# Designing a Minibinder Against a Bacterial Outer Membrane Beta-Barrel Protein

The target is a bacterial outer membrane protein beta-barrel domain-containing protein; the sequence used may be one domain of it. The binder is a minibinder of 87 residues.

Target sequence: MKKLAFFILLSLVTLGVSAQSNLKWNVNAGIGMSNWYGDDTDGTDAKFAYKVGIGLEVPFANTNIWSFQTGLNFISKGVKGDGVTDAWDVVDVTINQLYLELPLMVGARIHTASNFDLLFKGGPYLAYGVGGKTKIDGVSEKADTFGDDGLKRFDAGLGLGVAFEFGNIVVGVETGTSFTKVASGVSAHNLSALATIGYKF

Starting design: DEVKIIEEVKNSKKGIKKVFKYIDSLDDSDKIYVIIKDKKGNVVKKFKFPKKNKILQLAIRQLYKVYGLIFSFDEKKKRYIITLTPN

A model of the two together, with the target as the first chain:
Amino acid sequence: MKKLAFFILLSLVTLGVSAQSNLKWNVNAGIGMSNWYGDDTDGTDAKFAYKVGIGLEVPFANTNIWSFQTGLNFISKGVKGDGVTDAWDVVDVTINQLYLELPLMVGARIHTASNFDLLFKGGPYLAYGVGGKTKIDGVSEKADTFGDDGLKRFDAGLGLGVAFEFGNIVVGVETGTSFTKVASGVSAHNLSALATIGYKF
Amino acid sequence: DEVKIIEEVKNSKKGIKKVFKYIDSLDDSDKIYVIIKDKKGNVVKKFKFPKKNKILQLAIRQLYKVYGLIFSFDEKKKRYIITLTPN
Repeated sequence: MKKLAFFILLSLVTLGVSAQSNLKWNVNAGIGMSNWYGDDTDGTDAKFAYKVGIGLEVPFANTNIWSFQTGLNFISKGVKGDGVTDAWDVVDVTINQLYLELPLMVGARIHTASNFDLLFKGGPYLAYGVGGKTKIDGVSEKADTFGDDGLKRFDAGLGLGVAFEFGNIVVGVETGTSFTKVASGVSAHNLSALATIGYKF
Repeated sequence: DEVKIIEEVKNSKKGIKKVFKYIDSLDDSDKIYVIIKDKKGNVVKKFKFPKKNKILQLAIRQLYKVYGLIFSFDEKKKRYIITLTPN
């Protein structure tokens, strides 16, 4: 696990250096909602989601439109579950999934006539669950979200985003959906949508 | 008016899987309730086992690491009970 993460990080650094001198980086943050979709998602509700990240843009050679869009994000996903009502109690569940996320996307930047650019991003992401708690409302003890008896740490899927770039300031929206199931034997996949703000260096 | 213990689980991966396998074998008409207690023994939550809510089932299943779990049958009321008590 740690050796694989190290090799992935080393590979990204090597790729960046090999892509030559015009690397552009940014810091970004976002808030929004996360949910699950799939056959086993009855009773799920959207949960507040957030992201902080460092972005890296590597322009492709011989173009001013296309780029490789990558980086490292810390992102909160998860769901709330609706309780089963009896005569006396309602039960609510919150599942918080904290990931380290590696986007591996292609970006297309369109220069407009008004000193502002549109950046469209799309492509796969890889993510690894690093934290989070699962709780039942009104119950003091919490369980770890990820692990052998919980959710799977590995998450992979597709992301799409639109960024509105005003010089060094970037605002945008992004959505992501997983190919992978959140747990063995559970047909549920992550889905997120966030509004973002960032600063390009 | 006796409660018959079927399975008692203390931080046992095999034990929790055995309980949930037993529950999966039950008929839809069988009544199953979950009781969660605090350290003083007071009931904090009581609800029907969520046969159709996989998310809540997953949350309950993960609690075996921090709670002791007693799976029992109440012969007087003809219903199963999952009792969770903090370790």

The site poses a mixed chemical problem. Strands of the target offer apolar and aromatic side chains, among them W36, V79, W88, V91, V93, I95 and I136. The loops around them are rich in acid: D40, D42, D86, E141, D148 and D149. A binder must therefore bury greasy surface in the middle while placing polar or positively charged groups near the acidic rim.

The starting design approached this mainly with its second helix. Its I55, L56 and A59 faced the target's apolar strand residues, while Q62, Y64 and V66 lay along the loops. Binder strand 3 added K45 and F47, and K13 on helix 1 formed a salt bridge with target D149.

All structures and binding outcomes here were computed, not measured in a laboratory. Each round tested mutations on the incumbent, the best design so far.

## Round 1: K to P at position 39 and Y to G at position 64

Binder K39, in a loop, lay only loosely near target E141. Binder Y64, on helix 2, packed against target D149 and hydrogen-bonded to it. Both mutations were made together.

Against the incumbent, the pair was predicted to bind equally well: a tie, so the incumbent stayed. Neither new residue held a lasting contact with the target. Elsewhere, binder K17 formed a salt bridge with D149, which may have made up for the lost tyrosine contact.

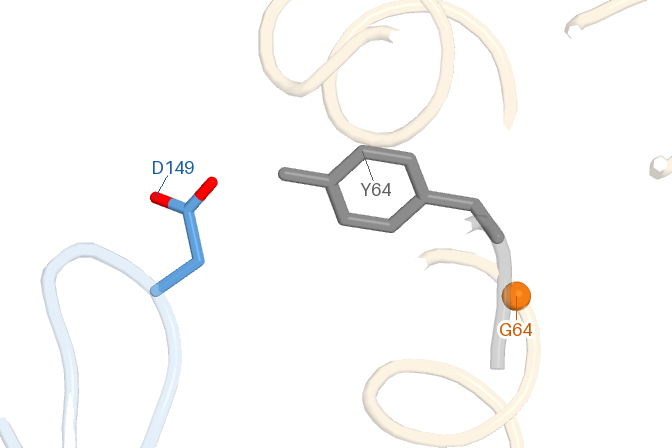
Close-up of Y to G at position 64, with the old side chain in gray, the new one in orange and target residue D149 in blue. These views use one predicted model apiece and draw its polar contacts as dashes; the text goes by what most predictions agree on, which may be fewer bonds.

## Round 2: L to E at position 63

Binder L63, on helix 2, sat at the edge of contact with target I136, E141 and A143. The mutation replaced an apolar side chain with a negatively charged one.

The status of this mutation was a predicted loss of affinity relative to the incumbent, which was kept. The model gave no trustworthy placement for the variant, so its contacts cannot be read. A likely reason is that a charged group is poorly suited to the apolar surface of I136 and A143.

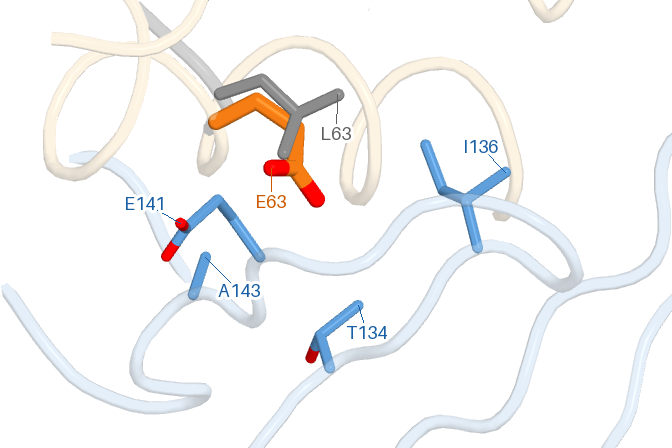
Close-up of L to E at position 63, with target residues T134, I136, E141 and A143.

## Round 3: K to A at position 21

Binder K21, on helix 1, had no lasting contact with the target. The mutation removed its long, charged side chain.

Binding to the target was tentatively predicted to be unchanged, and the incumbent remained in place. The alanine made no lasting contact either. The simplest inference is that this side chain lies too far from the target to matter much.

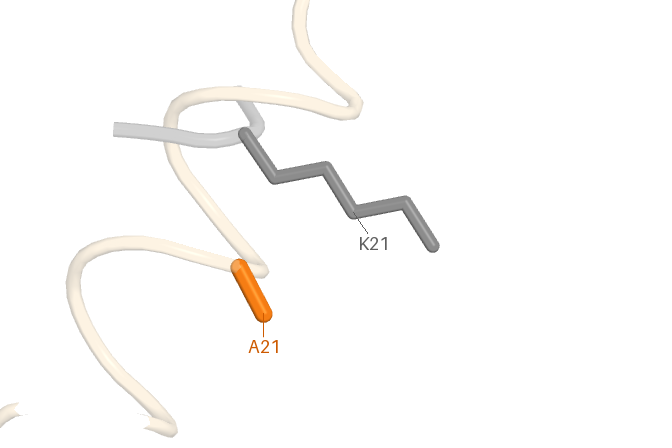
Close-up of K to A at position 21, where no target residue is close enough to be drawn.

## Round 4: Y to P at position 67

Binder Y67, in the loop after helix 2, packed against target V139 and E141. Proline is smaller and has no aromatic ring.

Taken on its own, the mutation appeared binding-neutral in the predictions, and the incumbent was retained. P67 kept no lasting contact with the target. However, binder Q62 now packed against T134 and L63 against I136, so neighboring contacts may have compensated for the lost ring.

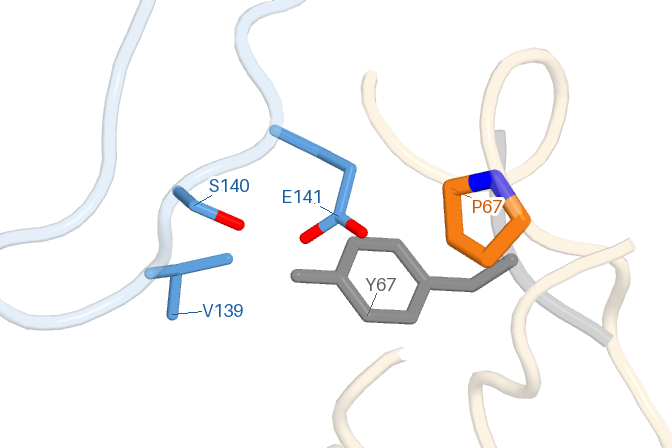
Close-up of Y to P at position 67, with target residues V139, S140 and E141.

## Round 5: K to H at position 52

Binder K52, in the loop before helix 2, hovered near target D42 without a firm contact. Histidine is shorter and less reliably charged.

With this mutation tried, binding held steady in the model, and the incumbent carried on. H52 had no lasting contact with the target, and binder I55 no longer packed against I95. Since K52 had touched the target so lightly, there was probably little to lose at position 52 itself.

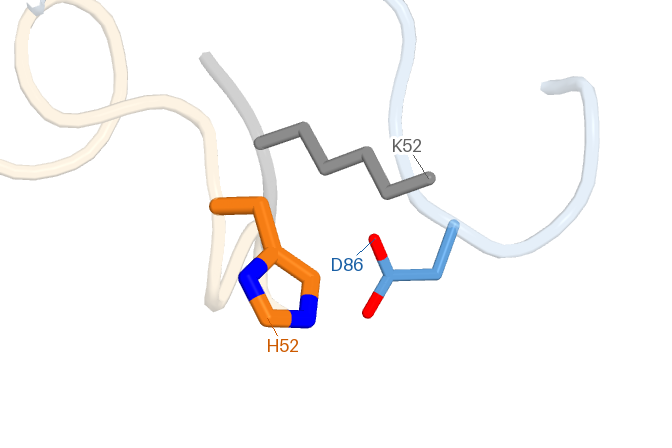
Close-up of K to H at position 52, with target residue D86.

## Round 6: K to R at position 46

Binder K46, on strand 3, made only slight contact with target D89. The mutation kept the positive charge but changed the group carrying it.

The comparison with the incumbent was a predicted tie, so the incumbent stayed. R46 now packed against target W88. That added contact brought no predicted gain, perhaps because it was made at the expense of other interactions with water; the contacts alone do not settle this.

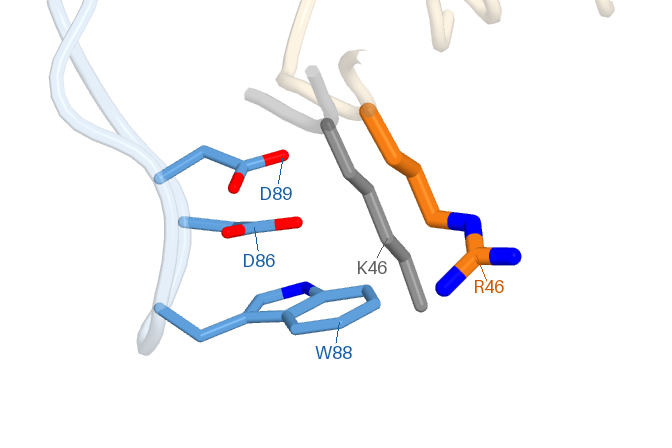
Close-up of K to R at position 46, with target residues D86, W88 and D89.

## Round 7: L to K at position 63

This round returned to binder L63 and its light contacts with target I136, E141 and A143. Here the new side chain was long and positively charged, with an acidic neighbor in E141.

The status was diminished predicted affinity compared with the incumbent, which was kept. Again the model offered no reliable placement. Glutamate had also fared worse here, so the sign of the charge seems to matter less than putting a charge beside apolar I136 and A143.

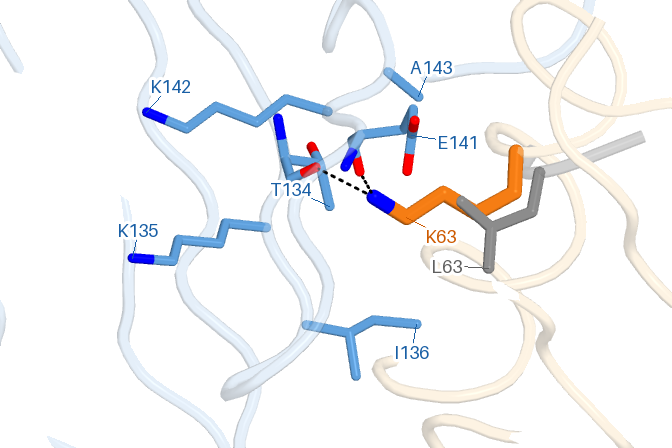
Close-up of L to K at position 63, with target residues T134, K135, I136, E141, K142 and A143.

## Round 8: K to A at position 45 and Q to K at position 62

The side chain of binder K45, on strand 3, hydrogen-bonded to the backbone of target V90. Binder Q62, on helix 2, packed against target G150. The two mutations shortened the first side chain and gave the second a positive charge.

Binding was tentatively predicted to be much reduced, and the incumbent stayed. With no dependable pose, the new contacts are unknown. Alanine cannot make K45's side-chain hydrogen bond, which may have contributed, but the pair does not show which mutation did the damage.

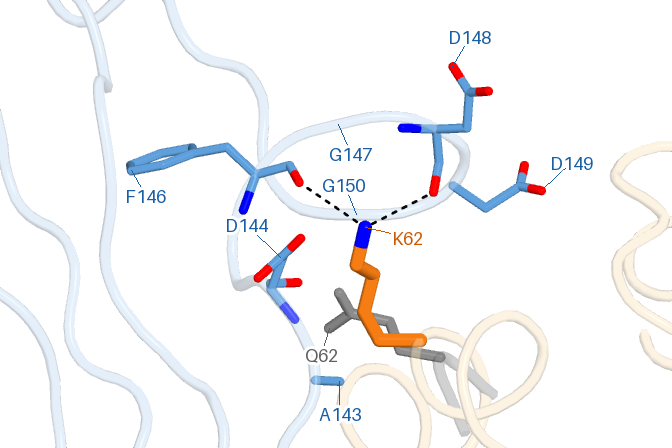
Close-up of Q to K at position 62, with target residues A143, D144, F146, G147, D148, D149 and G150.

## Round 9: Y to N at position 64 and V to G at position 66

Binder Y64 packed against target D149 and hydrogen-bonded to it, while binder V66 packed against target E141. Both residues are on helix 2, and both were made smaller.

Taken as a pair, the mutations appeared to disfavor binding strongly in the predictions, so the incumbent was retained. The model did not place the variant convincingly. Loss of side-chain bulk at two neighboring contact points is a plausible cause, but the shares of the two cannot be separated.

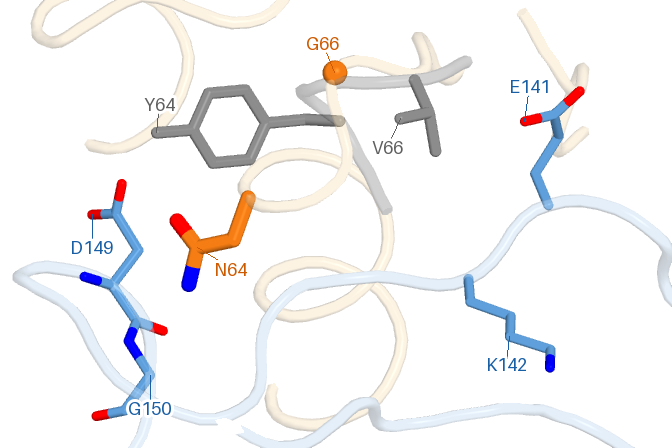
Close-up of Y to N at position 64 and V to G at position 66, with the variant laid onto the earlier design's pose and target residues E141, K142, D149 and G150.

## Round 10: K to Y at position 46 and K to R at position 54

Binder K46 lay loosely near target D89, and binder K54, on helix 2, packed against target D40. The first mutation exchanged charge for an aromatic ring; the second kept the charge.

With the pair tried, binding held steady in the model, and the incumbent carried on. Y46 still only grazed D89. R54 packed against D40 and V186, and its side chain hydrogen-bonded to the backbone of target G185. Why these extra contacts brought no predicted gain is not clear from the structure.

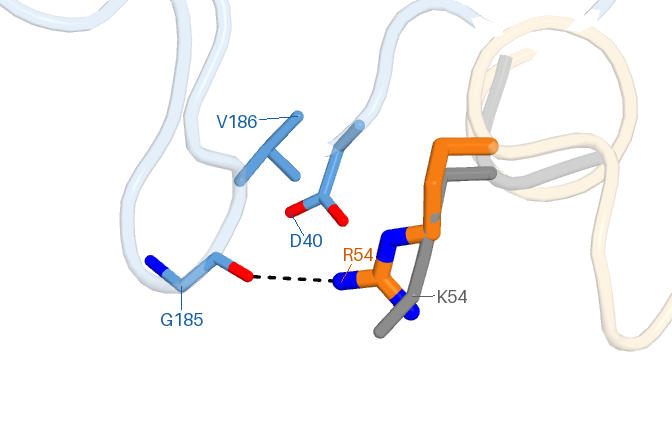
Close-up of K to R at position 54, with target residues D40, G185 and V186.

## Round 11: I to A at position 55

Binder I55, on helix 2, packed against target W36, T44, V79 and I95. Alanine is also apolar but much smaller.

Against the incumbent, the advantage went to the variant in the predictions, and it became the new incumbent. A55 touched only W36, yet binder L56 now packed against I136 and L58 against A183. A smaller residue may have let its neighbors settle better against the target.

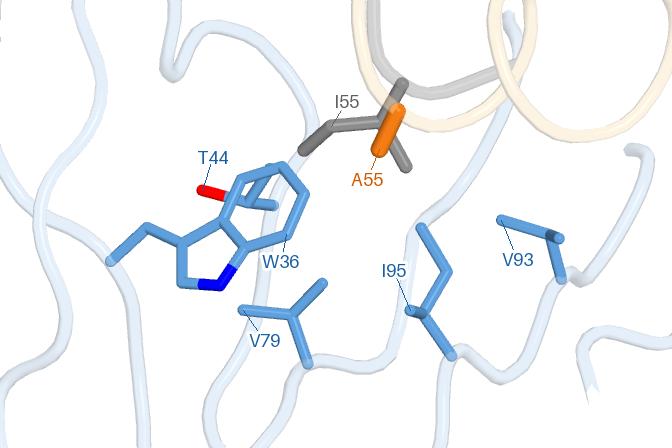
Close-up of I to A at position 55, with target residues W36, T44, V79, V93 and I95.

## Round 12: V to I at position 44 and K to Y at position 48

Both positions are on binder strand 3. V44 lay lightly against target G138, and K48 was loosely placed near target V84, T85 and D86. One mutation slightly enlarged an apolar side chain; the other replaced a charged chain with an aromatic one.

The status of the pair was improved predicted affinity, and the variant became the incumbent. Y48 packed against V84, with a hydrogen bond between the two backbones, while I44 held no lasting contact. The ring's added apolar contact may have helped, but the two mutations were not tested apart.

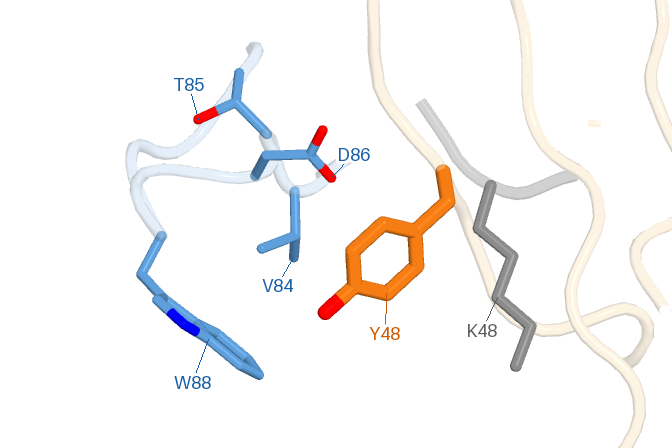
Close-up of K to Y at position 48, with target residues V84, T85, D86 and W88.

## Round 13: Y to R at position 48 and V to A at position 66

Binder Y48 now packed against target V84 and paired with its backbone. Binder V66 packed against target E141. The mutations brought a positive charge to strand 3 and a smaller side chain to helix 2.

Binding was tentatively predicted to fall sharply, so the incumbent stayed. R48 formed a salt bridge with D86, and A66 still packed against E141. Meanwhile, K45 lost its hydrogen bond to the backbone of D137, and K52 its salt bridge with D42. Losing the tyrosine's packing may have cost more than the new salt bridge returned, though the pair leaves this unproven.

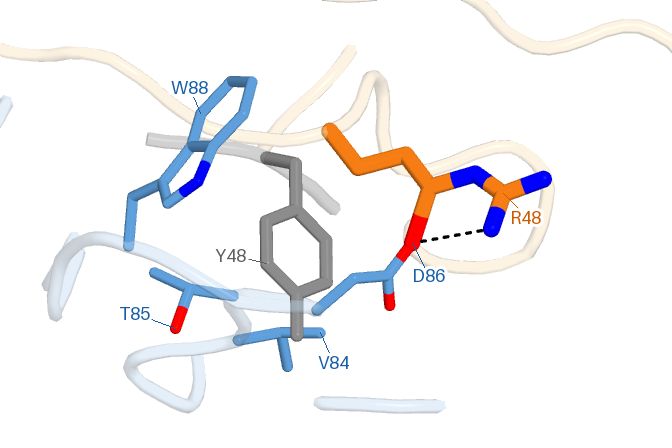
Close-up of Y to R at position 48, with target residues V84, T85, D86 and W88.

## Round 14: L to F at position 63

In this incumbent, binder L63 packed against target I136. Phenylalanine kept the apolar character and added a larger, aromatic side chain.

Taken on its own, the mutation appeared to favor binding in the predictions, and the variant became the incumbent. F63 packed against T134, I136, K142 and A143. The larger ring probably covers more of this patch without bringing in a charge.

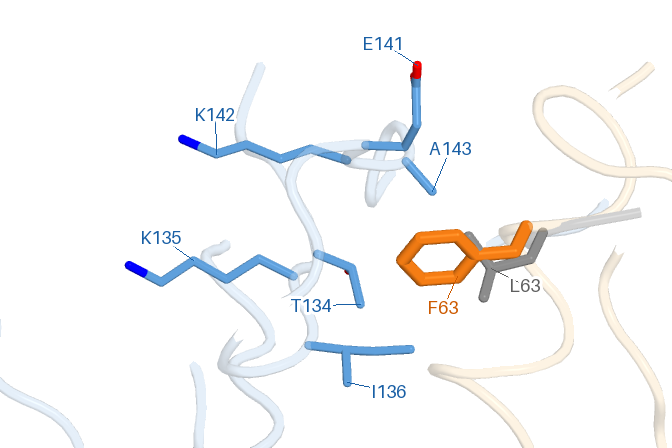
Close-up of L to F at position 63, with target residues T134, K135, I136, E141, K142 and A143.

## Round 15: A to I at position 55

Binder A55 packed against target W36. This mutation restored the larger isoleucine, now in a changed background.

With it tried, binding dropped in the model, and the incumbent was kept. I55 packed against W36, T41, T44 and V79, more residues than alanine reached. Contact alone therefore does not explain the result; the extra bulk may carry a cost in fit.

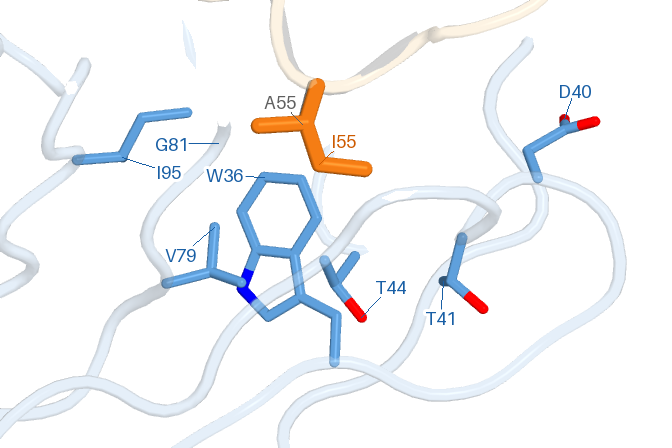
Close-up of A to I at position 55, with target residues W36, D40, T41, T44, V79, G81 and I95.

## Round 16: K to D at position 52

Binder K52 now packed against target D42 and formed a salt bridge with it. The mutation reversed the charge.

Against the incumbent, the prediction was a tie, and the incumbent stayed. D52 placed a negative charge close to D42, which should be unfavorable. The modelled contacts do not explain why the change cost nothing; the salt bridge may simply contribute little.

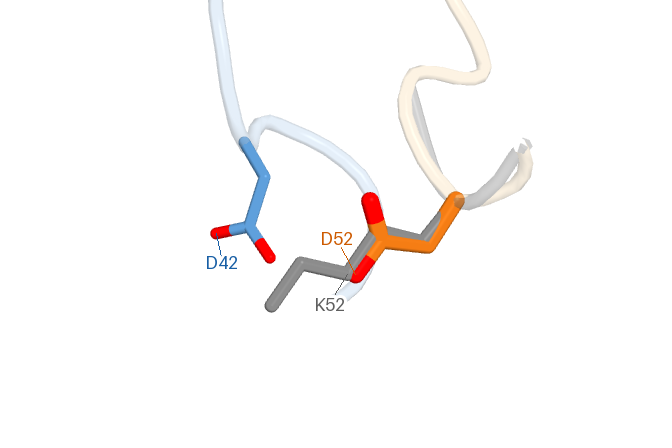
Close-up of K to D at position 52, with target residue D42.

## Round 17: Q to N at position 62

The side chain of binder Q62 hydrogen-bonded to the backbone of target D149. Asparagine carries the same amide group on a shorter chain.

The status was predicted affinity retained, with the incumbent unchanged. N62 hydrogen-bonded to target T134 instead. One polar contact probably stood in for the other.

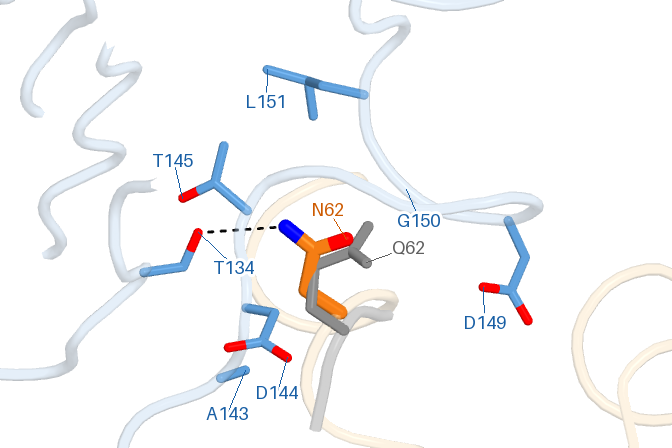
Close-up of Q to N at position 62, with target residues T134, A143, D144, T145, D149, G150 and L151.

## Round 18: F to I at position 63

Binder F63 packed against target T134, I136, K142 and A143. Isoleucine is apolar too, but smaller and without a ring.

Binding was tentatively predicted to be greatly reduced, and the incumbent held. I63 packed only against A143. Elsewhere, F47 lost its packing against G83, Y48 against V84, and K52 its salt bridge with D42. The smaller side chain probably leaves much of the patch around I136 uncovered.

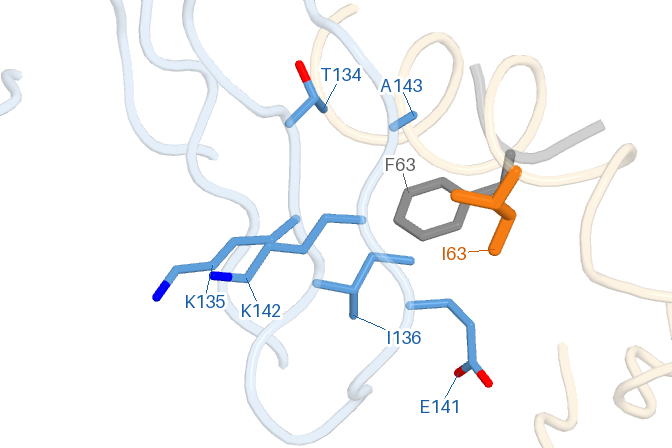
Close-up of F to I at position 63, with target residues T134, K135, I136, E141, K142 and A143.

## The best design

The overall best was the variant from round 14, which carries I44, Y48, A55 and F63. It was predicted to bind far better than the starting design, with a confidently modelled interface.

Final design: DEVKIIEEVKNSKKGIKKVFKYIDSLDDSDKIYVIIKDKKGNVIKKFYFPKKNKALQLAIRQFYKVYGLIFSFDEKKKRYIITLTPN

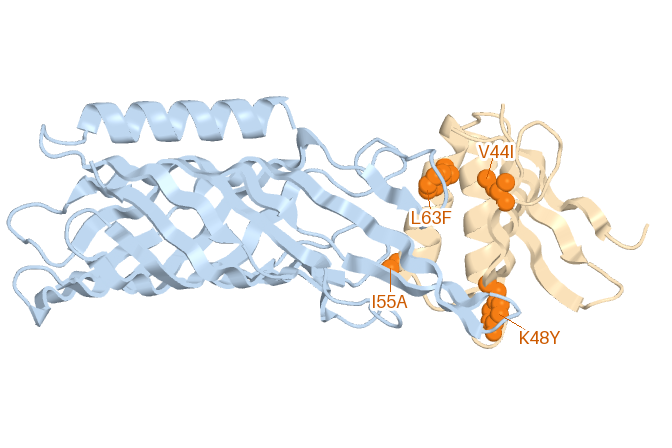
The whole final complex, with the target in pale blue, the binder in pale orange and the side chains that differ from the start as orange spheres.

## What this target wants from a binder

The predictions favor a binder whose second helix covers the apolar strands and whose third strand runs along their edge. Position 63 gives the clearest lesson. It calls for a large aromatic side chain over target I136 and A143: phenylalanine improved on leucine, isoleucine fell far behind phenylalanine, and both charged residues tested in place of leucine fared worse.

Position 55, beside target W36, favors a small apolar residue. Alanine was preferred over isoleucine in both directions, even though isoleucine touched more of the target. More contacts are not automatically better.

At position 48, tyrosine against target V84 looks favorable and arginine looks poor, but each was tested alongside another mutation. The value of isoleucine at position 44 is equally unresolved. Position 66 deserves caution, since both of its replacements appeared in pairs with large predicted losses. So does K45, whose side chain reaches the target's backbone and whose only replacement was also in such a pair.

At the acidic rim, positive charge makes sensible partners, as K13 shows with target D148 and D149, but not every salt bridge seems to matter: position 52 tolerated histidine and even aspartate. Position 62 accepts either glutamine or asparagine, each able to hydrogen-bond. The predictions advise against placing charge over the apolar patch at I136, shrinking the ring that covers it, or adding bulk beside W36 merely to gain contacts.